# Reading a nanobody interface on the toxin ParE

The target is ParE, the toxin half of a toxin-antitoxin pair from archaea: MFDFDLSDELREWVRSSKDKALVERVKKKIGEIVSRDEETIDGYKNLRKPLEEFKRVHIGNFVLTFRVYKEKRFVFFHSLRHHDEAYRL

The starting binder is a nanobody of 126 residues: QVQLVESGGGLVQAGGSLRLSCAASGNLERITGMGWYRQTPGSQRELVATIMAIVGVFAGNTNYVDSVKGRFTISGDNAKNTVYLQMSSLKPEDTAVYYCNLRASRSRRPDTYDYWGQGTQVTVSS

This is the structural model for those sequences.
């Protein structure tokens, strides 16, 4: 299992969002991602240049963006954005 | 700034049950998990069971060492910031000091800390 952390923005969203069902889906997806091994975690899709260091998954109409530090067995969860906005970073 | 208080150990006959408790206090915002490890003299601590936490709340994701699957259950109480290890069908091989563990992330760094309880003895007689 990978160690992990959330950005301050994502942490606040998890704490304060009124959409409890989406919060639970995001938590479940986080658990799934960090439970991968070093080989299977590479299978997640990357964002396009210049953000290709980030990986992403879809949760309904939202995109959860994260970065994997394989040497440290660590995942940093960056943001949850509506798919219309996820690629404007 | 995290403190862990363990309880619930003791002496029990083989086939019996015990419930361990670990209450956490302090700044728990950044915790990523809690769990139980056990140790016998002359060996390293081994993982027994863990439960994931996300933003100070237990997430229900659990992991067990194979030797305890189906016999031990880890659970969390968010209102009390407490994890439990329900141990059933105890065997003499389960005799050890059981340590509560709390794992937390560091701000601005891709790494984690571990905090440890003082340990509680579990002794299973045959």
């Amino acid at each position: 299992m990978f160690d992990f952390d959330l950005s301050d923005e994502l942490r606040e969203w998890v704490r304060s969002s009124k959409d409890k069902a989406l919060v639970e889906r995001v938590k479940k997806k986080i658990g799934e991602i960090v439970s991968r091994d070093e080989e299977t975690i590479d299978g997640y899709k990357n964002l396009r240049k210049p953000l290709e260091e980030f990986k992403r998954v879809h949760i309904g109409n939202f995109v959860l963006t994260f970065r994997v530090y394989k040497e440290k067995r660590f995942v940093f969860f960056h943001s949850l954005r509506h798919h219309d906005e996820a690629y404007r970073l | 700034q995290v403190q862990l208080v363990e309880s619930g150990g003791g002496l029990v006959q083989a086939g019996g049950s015990l419930r361990l408790s670990c209450a956490a206090s302090g700044n728990l915002e950044r915790i990523t998990g809690m769990g139980w490890y056990r140790q016998t003299p002359g060996s390293q601590r081994e993982l027994v069971a863990t439960i994931m936490a996300i933003v100070g709340v237990f997430a229900g994701n659990t992991n067990y060492v194979d030797s305890v699957k189906g016999r031990f259950t880890i659970s969390g109480d968010n209102a009390k910031n407490t994890v439990y290890l329900q141990m059933s069908s105890l065997k003499p091989e389960d005799t050890a000091v059981y340590y509560c563990n709390l794992r937390a992330s560091r701000s601005r760094r891709p790494d984690t800390y571990d905090y440890w309880g003082q340990g509680t003895q579990v002794t299973v007689s045959s």

Both chains are numbered sequentially as shown, so the nanobody numbers do not follow an antibody scheme.

## The site on ParE

The binder sits against a mixed surface. One strand of ParE offers Asp3, Phe4, Asp5 and Leu6, with Met1 just before it and Asp8 just after, at the start of a helix. Helical residues supply positive charge (Arg11, Arg15, Lys27) and a greasy patch (Val14, Ile30). Tyr69, Lys72 and Phe74 form a further patch. In the starting model, CDR1 and CDR3 of the nanobody face the acidic strand, CDR2 lies over the helices, and the end of CDR3 reaches Tyr69 and Phe74.

Replacements are tried in steps, each on the template, meaning the best design so far. No binder described here has been made or tested in a laboratory; the structures and the binding effects alike are computer predictions.

## CDR1 and CDR3 near the acidic strand

The first step is T32V, in CDR1. Computed binding stays about level, and the template is unchanged. Thr32 packs against the target's Phe4, and Val32 does the same. The two side chains are similar in size, which probably explains the small effect.

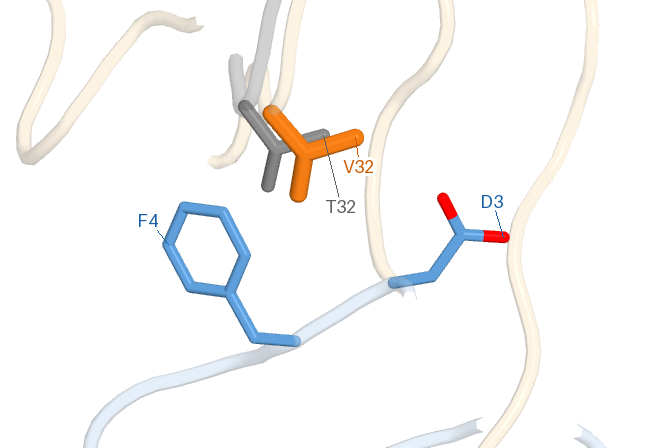
Close-up of T32V beside the target's Asp3 and Phe4, with the old side chain gray, the new one orange and the target's residues blue. In every panel, a dashed line is a polar contact in that particular model; only those that persist from model to model count as bonds in the text.

Next comes S107R, in CDR3. The modelled interface improves, and Arg107 joins the template. Ser107 has no steady partner on ParE, whereas Arg107 forms a salt bridge with the target's Asp8. Pairing opposite charges is the likely source of the gain.

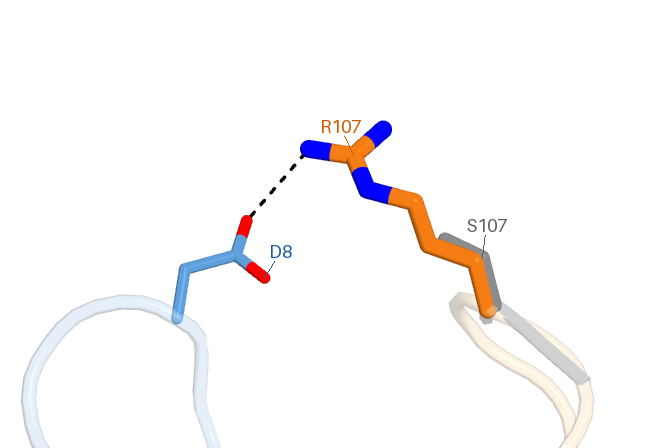
Close-up of S107R and the target's Asp8.

The following step joins A53T, in CDR2, to R107G, in CDR3. The pair is predicted to bind worse and is dropped. Residue 53 sits at the margin of Phe4 before and after. Gly107 gives up the salt bridge with Asp8, and although the binder's Arg30 now pairs with that aspartate, this does not make up the difference. Lost positive charge at 107 is a plausible cause, but the two replacements are not separated.

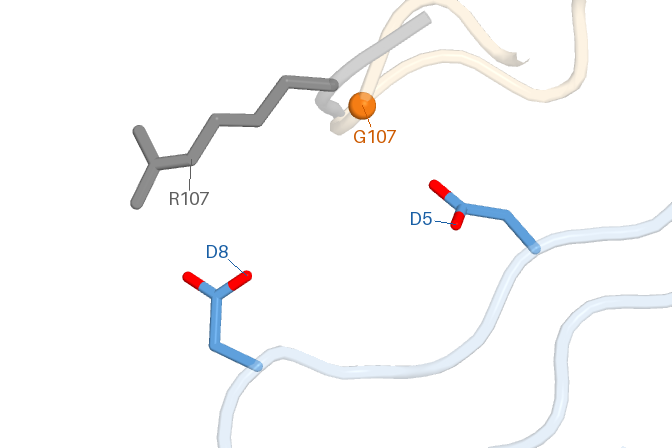
Close-up of R107G with the target's Asp5 and Asp8.

## CDR3 from the aromatic patch to Asp5

P110V and D111S, neighbors near the end of CDR3, are made together. They are computed to be favorable, and both enter the template. Val110 keeps the packing of Pro110 on the target's Tyr69, Lys72 and Phe74, while residue 111 stays at the edge of Phe74. The contacts therefore do not explain the gain, nor say which replacement brings it.

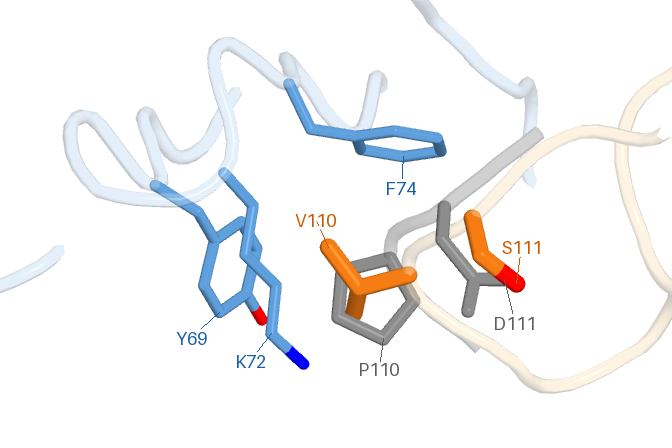
Close-up of P110V and D111S with the target's Tyr69, Lys72 and Phe74.

S105E, in the middle of CDR3, is tried alone. Computed binding goes down by a large margin, so Ser105 stays. Ser105 hydrogen-bonds to the target's Asp5 and packs on it. Glu105 still touches Asp5, but now sets one negative charge close to another, and that repulsion is the likely problem.

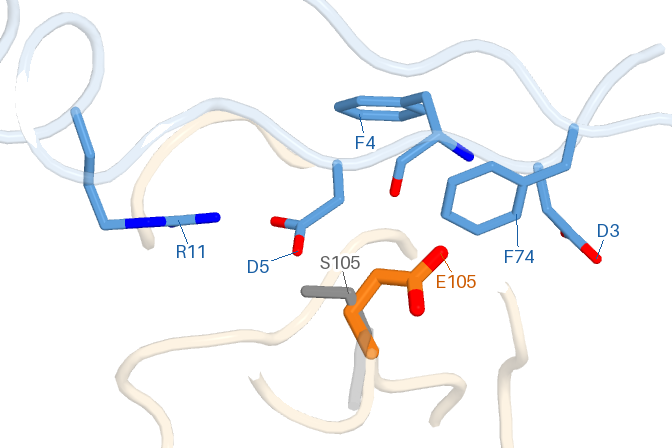
Close-up of S105E with the target's Asp3, Phe4, Asp5, Arg11 and Phe74.

## Charged side chains of CDR1 and CDR3

Three replacements come together here: R30M in CDR1, with R103K and R106A in CDR3. The modelled interface deteriorates badly, and the template stands. Arg30 forms a salt bridge with Asp5, despite lying near the target's like-charged Arg11; Met30 only packs on Arg11. Lys103 loses the salt bridge that Arg103 makes with Asp3, and Ala106 loses a marginal contact with Asp5. A new hydrogen bond from Ser105 to the backbone of Phe4 does not compensate. Weaker charge pairing with the acidic strand probably matters, though no single replacement can be blamed.

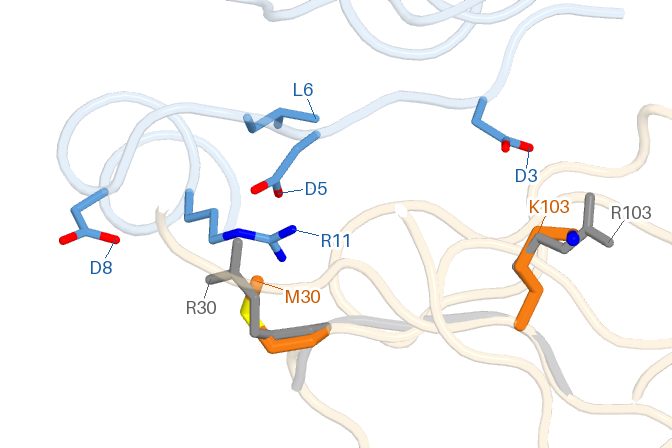
Close-up of R30M and R103K with the target's Asp3, Asp5, Leu6, Asp8 and Arg11.

E29Y, in CDR1, is then combined with R103T, in CDR3. This pair is predicted to bind worse, and neither is kept. Glu29 hydrogen-bonds to the target's Arg11 through its backbone and forms a salt bridge with Arg15. Tyr29 keeps the backbone bond and packs on Arg11, but the salt bridge is gone. Thr103 has no steady contact where Arg103 pairs with Asp3. The loss of two charge pairs fits the result, without showing how much each counts.

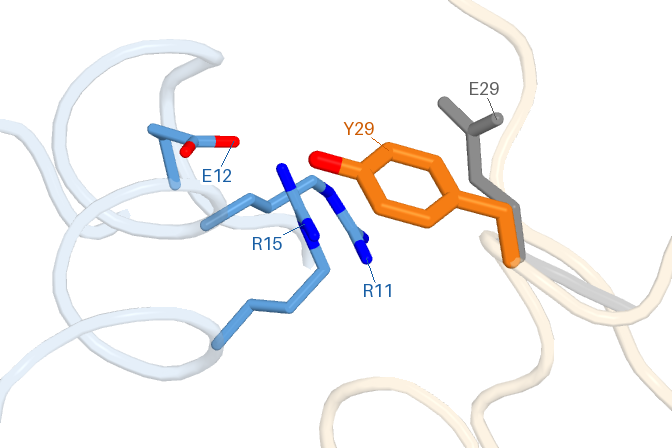
Close-up of E29Y with the target's Arg11, Glu12 and Arg15.

## CDR1 and CDR2 over Phe4 and Lys27

T32I in CDR1 is joined with M52V and V57D in CDR2. The trio is computed to be favorable, and all three replacements are carried forward. Ile32 packs on Asp3 as well as Phe4. Val52 keeps Met1 and Phe4 but gives up the contacts of Met52 with Gly31 and Val34, while the binder's Asn61 now packs on Gly31. Asp57 forms a salt bridge with the target's Lys27, which Val57 only grazed. That new charge pair is a reasonable candidate for the gain, but the trio is not taken apart.

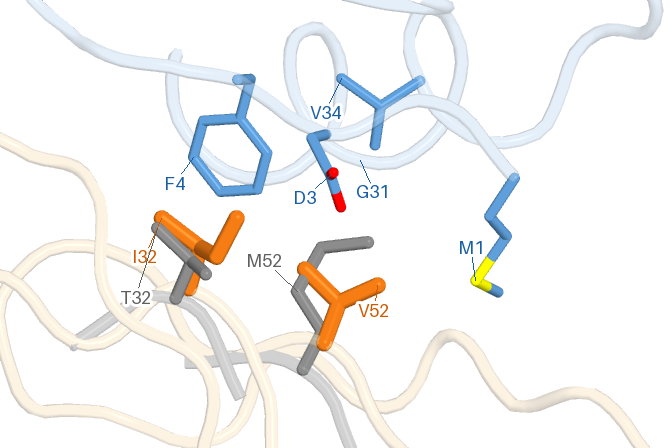
Close-up of M52V and T32I with the target's Met1, Asp3, Phe4, Gly31 and Val34.

## Ser105 and Arg103 facing the aspartates

S105A returns to the middle of CDR3. Computed binding hardly moves, and Ser105 remains in the template. Ala105 loses the hydrogen bond to Asp5 but still packs on it. That bond seems to add little in the prediction, which fits the view that Glu105 suffers from its charge.

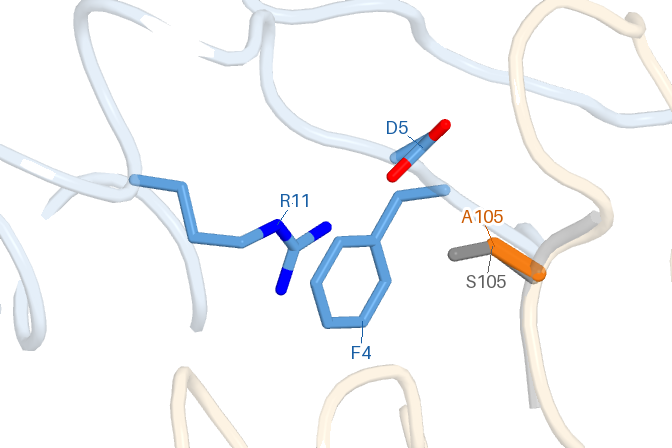
Close-up of S105A with the target's Phe4, Asp5 and Arg11.

R103K is now tested alone. It is predicted to bind about as well as the template, which keeps Arg103. Lys103 holds the salt bridge with Asp3 and packs on it too, so the positive charge is probably what counts. This also makes R103K a less likely culprit in the earlier triple replacement, although the template has changed since then.

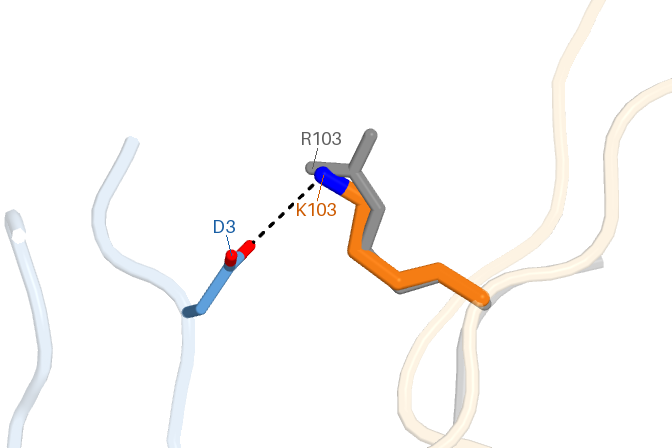
Close-up of R103K and the target's Asp3.

## Position 32, position 57 and the far side of CDR3

I32F, in CDR1, is paired with D57E, in CDR2. Computed binding goes down, and the template keeps Ile32 and Asp57. Phe32 packs on the same Asp3 and Phe4, and Glu57 still pairs with Lys27 while sitting near the target's like-charged Glu24. Val110 and Thr112 even gain contacts, with Lys72 and Phe74. The contacts do not account clearly for the drop.

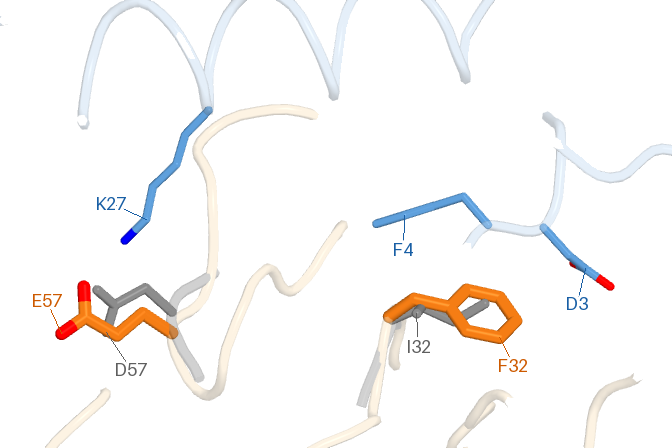
Close-up of I32F and D57E with the target's Asp3, Phe4 and Lys27.

R109W and S111Q both fall in the later part of CDR3. Together they are computed to be unfavorable, and neither is kept. Arg109 lies at the margin of Asp5 and Phe74, and Trp109 has no steady contact; Gln111 stays at the edge of Phe74, as Ser111 does. So little contact changes that the cause remains open.

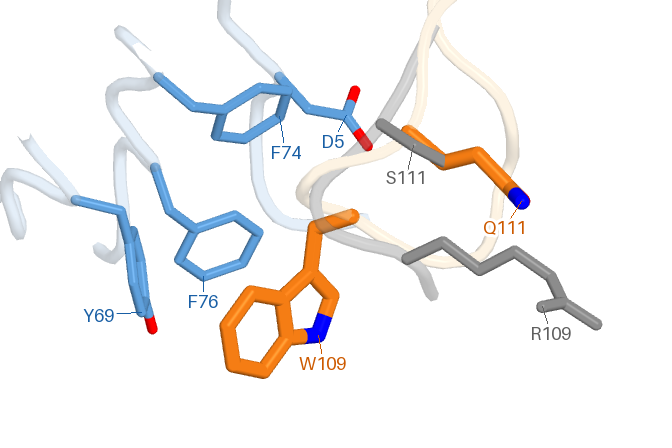
Close-up of R109W and S111Q with the target's Asp5, Tyr69, Phe74 and Phe76.

## CDR2 against the helices

I54S and V55Y, in CDR2, are made with S111Y, in CDR3. The modelled interface deteriorates sharply, and the template is retained. Ile54 packs on Phe4, Lys27 and Ile30, and Val55 on Arg11 and Val14. With the replacements, the model no longer settles on a trustworthy pose, so the new contacts cannot be read. Putting a small polar serine in place of a greasy isoleucine is a likely contributor, but the three are not separated.

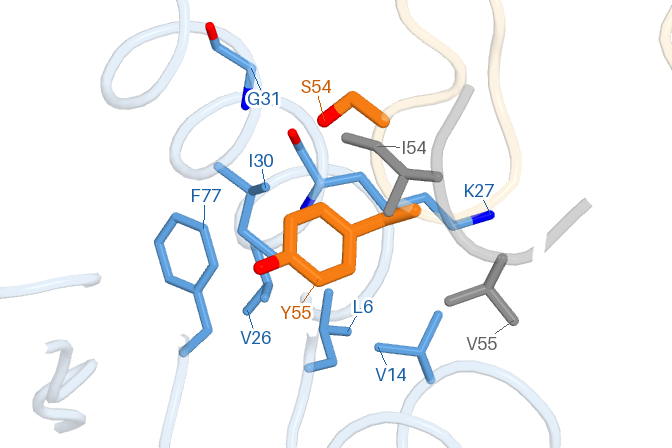
Close-up of V55Y and I54S, laid onto the earlier design's pose, with the target's Leu6, Val14, Val26, Lys27, Ile30, Gly31 and Phe77.

The next step spans two loops: R30E and I32Q in CDR1, A53F in CDR2. Computed binding falls a long way, and none is accepted. Glu30 exchanges the salt bridge with Asp5 for one with Arg11. Gln32 hydrogen-bonds to the backbone of Phe4 and still packs there, but leaves Asp3; Phe53 stays marginal to Phe4. The whole pose shifts: Arg107 moves to Asp5 and Arg11, Val52 leaves Phe4, and Ser105 leaves Asp5. Reversing the charge at position 30, beside an acidic strand, may drive this, though the other two could contribute.

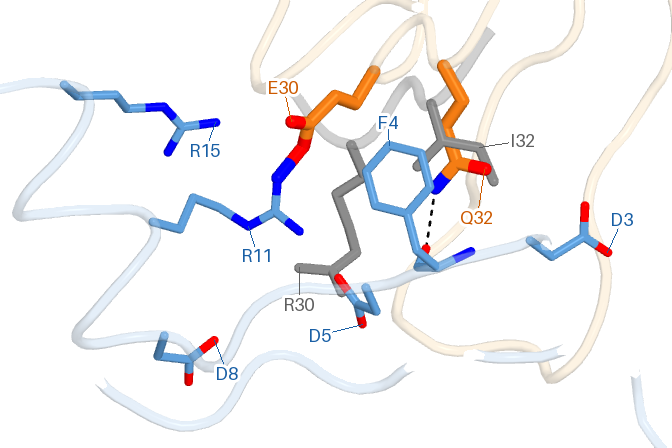
Close-up of I32Q and R30E with the target's Asp3, Phe4, Asp5, Asp8, Arg11 and Arg15.

I54L and V55L keep both CDR2 positions greasy. Even so, the pair is predicted to bind worse, and Ile54 and Val55 stay. Leu54 touches the same Phe4, Lys27 and Ile30, and Leu55 the same Arg11 and Val14. The contacts give no reason for the loss.

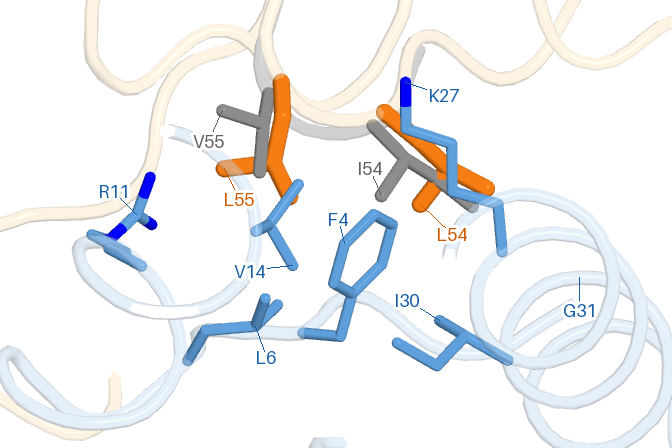
Close-up of I54L and V55L with the target's Phe4, Leu6, Arg11, Val14, Lys27, Ile30 and Gly31.

V52T and D57L are also both in CDR2. They are computed to be unfavorable, and the template is unchanged. Thr52 keeps Phe4 but loses Met1, and Leu57 merely grazes Lys27 where Asp57 forms a salt bridge. Thr112 gains packing on Phe74. Losing the charge pair probably hurts, but the share due to V52T is unknown.

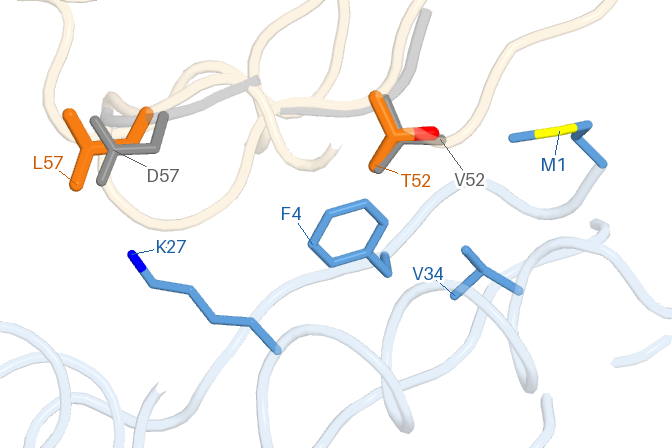
Close-up of V52T and D57L with the target's Met1, Phe4, Lys27 and Val34.

## Positions 31 and 53 at the margin

I31V, in CDR1, is combined with A53V, in CDR2. The modelled interface improves, and both valines join the template. Residue 31 has no steady contact with ParE before or after, and residue 53 stays at the margin of Phe4. The gain is therefore unexplained by the contacts.

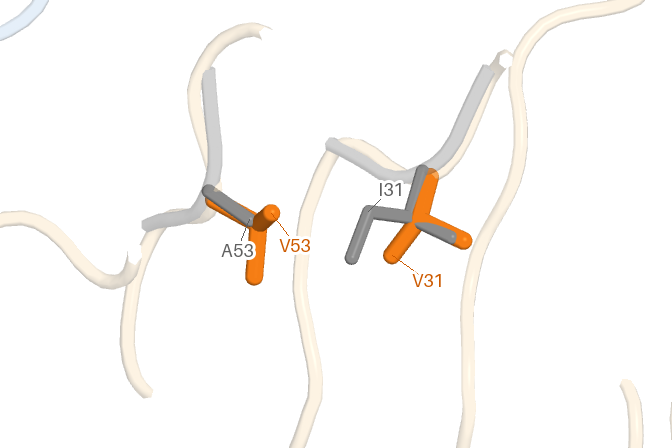
Close-up of A53V and I31V, with no target residue close enough to be drawn.

## The finished interface

That step gives the best design overall, predicted to bind far better than the start: QVQLVESGGGLVQAGGSLRLSCAASGNLERVIGMGWYRQTPGSQRELVATIVVIVGDFAGNTNYVDSVKGRFTISGDNAKNTVYLQMSSLKPEDTAVYYCNLRASRRRRVSTYDYWGQGTQVTVSS

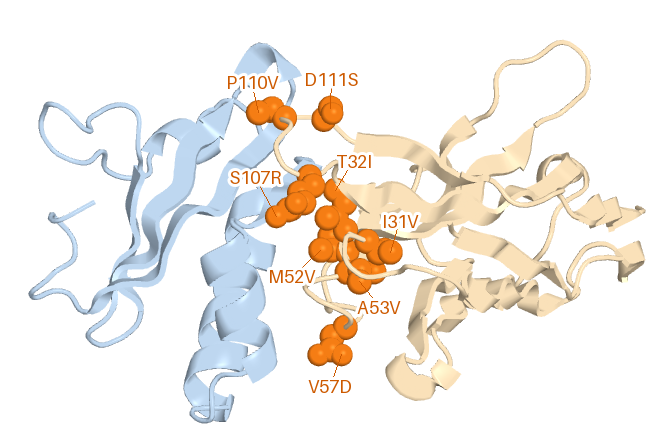
The whole final complex, with the target pale blue, the binder pale orange and the side chains that differ from the start shown as orange spheres.

## What ParE wants from a binder

The predictions favor positive side chains facing the acidic stretch of ParE. Arg107, paired with Asp8, has the clearest support, since it was added alone. Position 103 accepts arginine or lysine opposite Asp3. Arg30, paired with Asp5, looks worth keeping, although it was replaced only in company. Position 105, also beside Asp5, should stay small and uncharged: serine and alanine are computed to be nearly equal, while glutamate is strongly disfavored.

Facing the positive residues of the helices, acids suit better. Glu29 pairs with Arg15 and Asp57 with Lys27, but the evidence for both comes from combined replacements.

The greasy contacts call for a careful fit. Ile54 and Val55 cover Ile30 and Val14, and both pairs of alternatives tried there are predicted to be worse, even the closely similar leucines. Ile32 over Phe4 and Val52 over Met1 and Phe4 belong to the best design, as does Val110 against Tyr69, Lys72 and Phe74, though none of them was isolated as a source of gain.

What to avoid, then, is negative charge beside Asp5, the loss of positive charge near Asp3 and Asp8, and casual changes to the greasy center of CDR2. Valines at 31 and 53 are favored as a pair for reasons the contacts do not reveal, a reminder that a contact list is only part of the picture.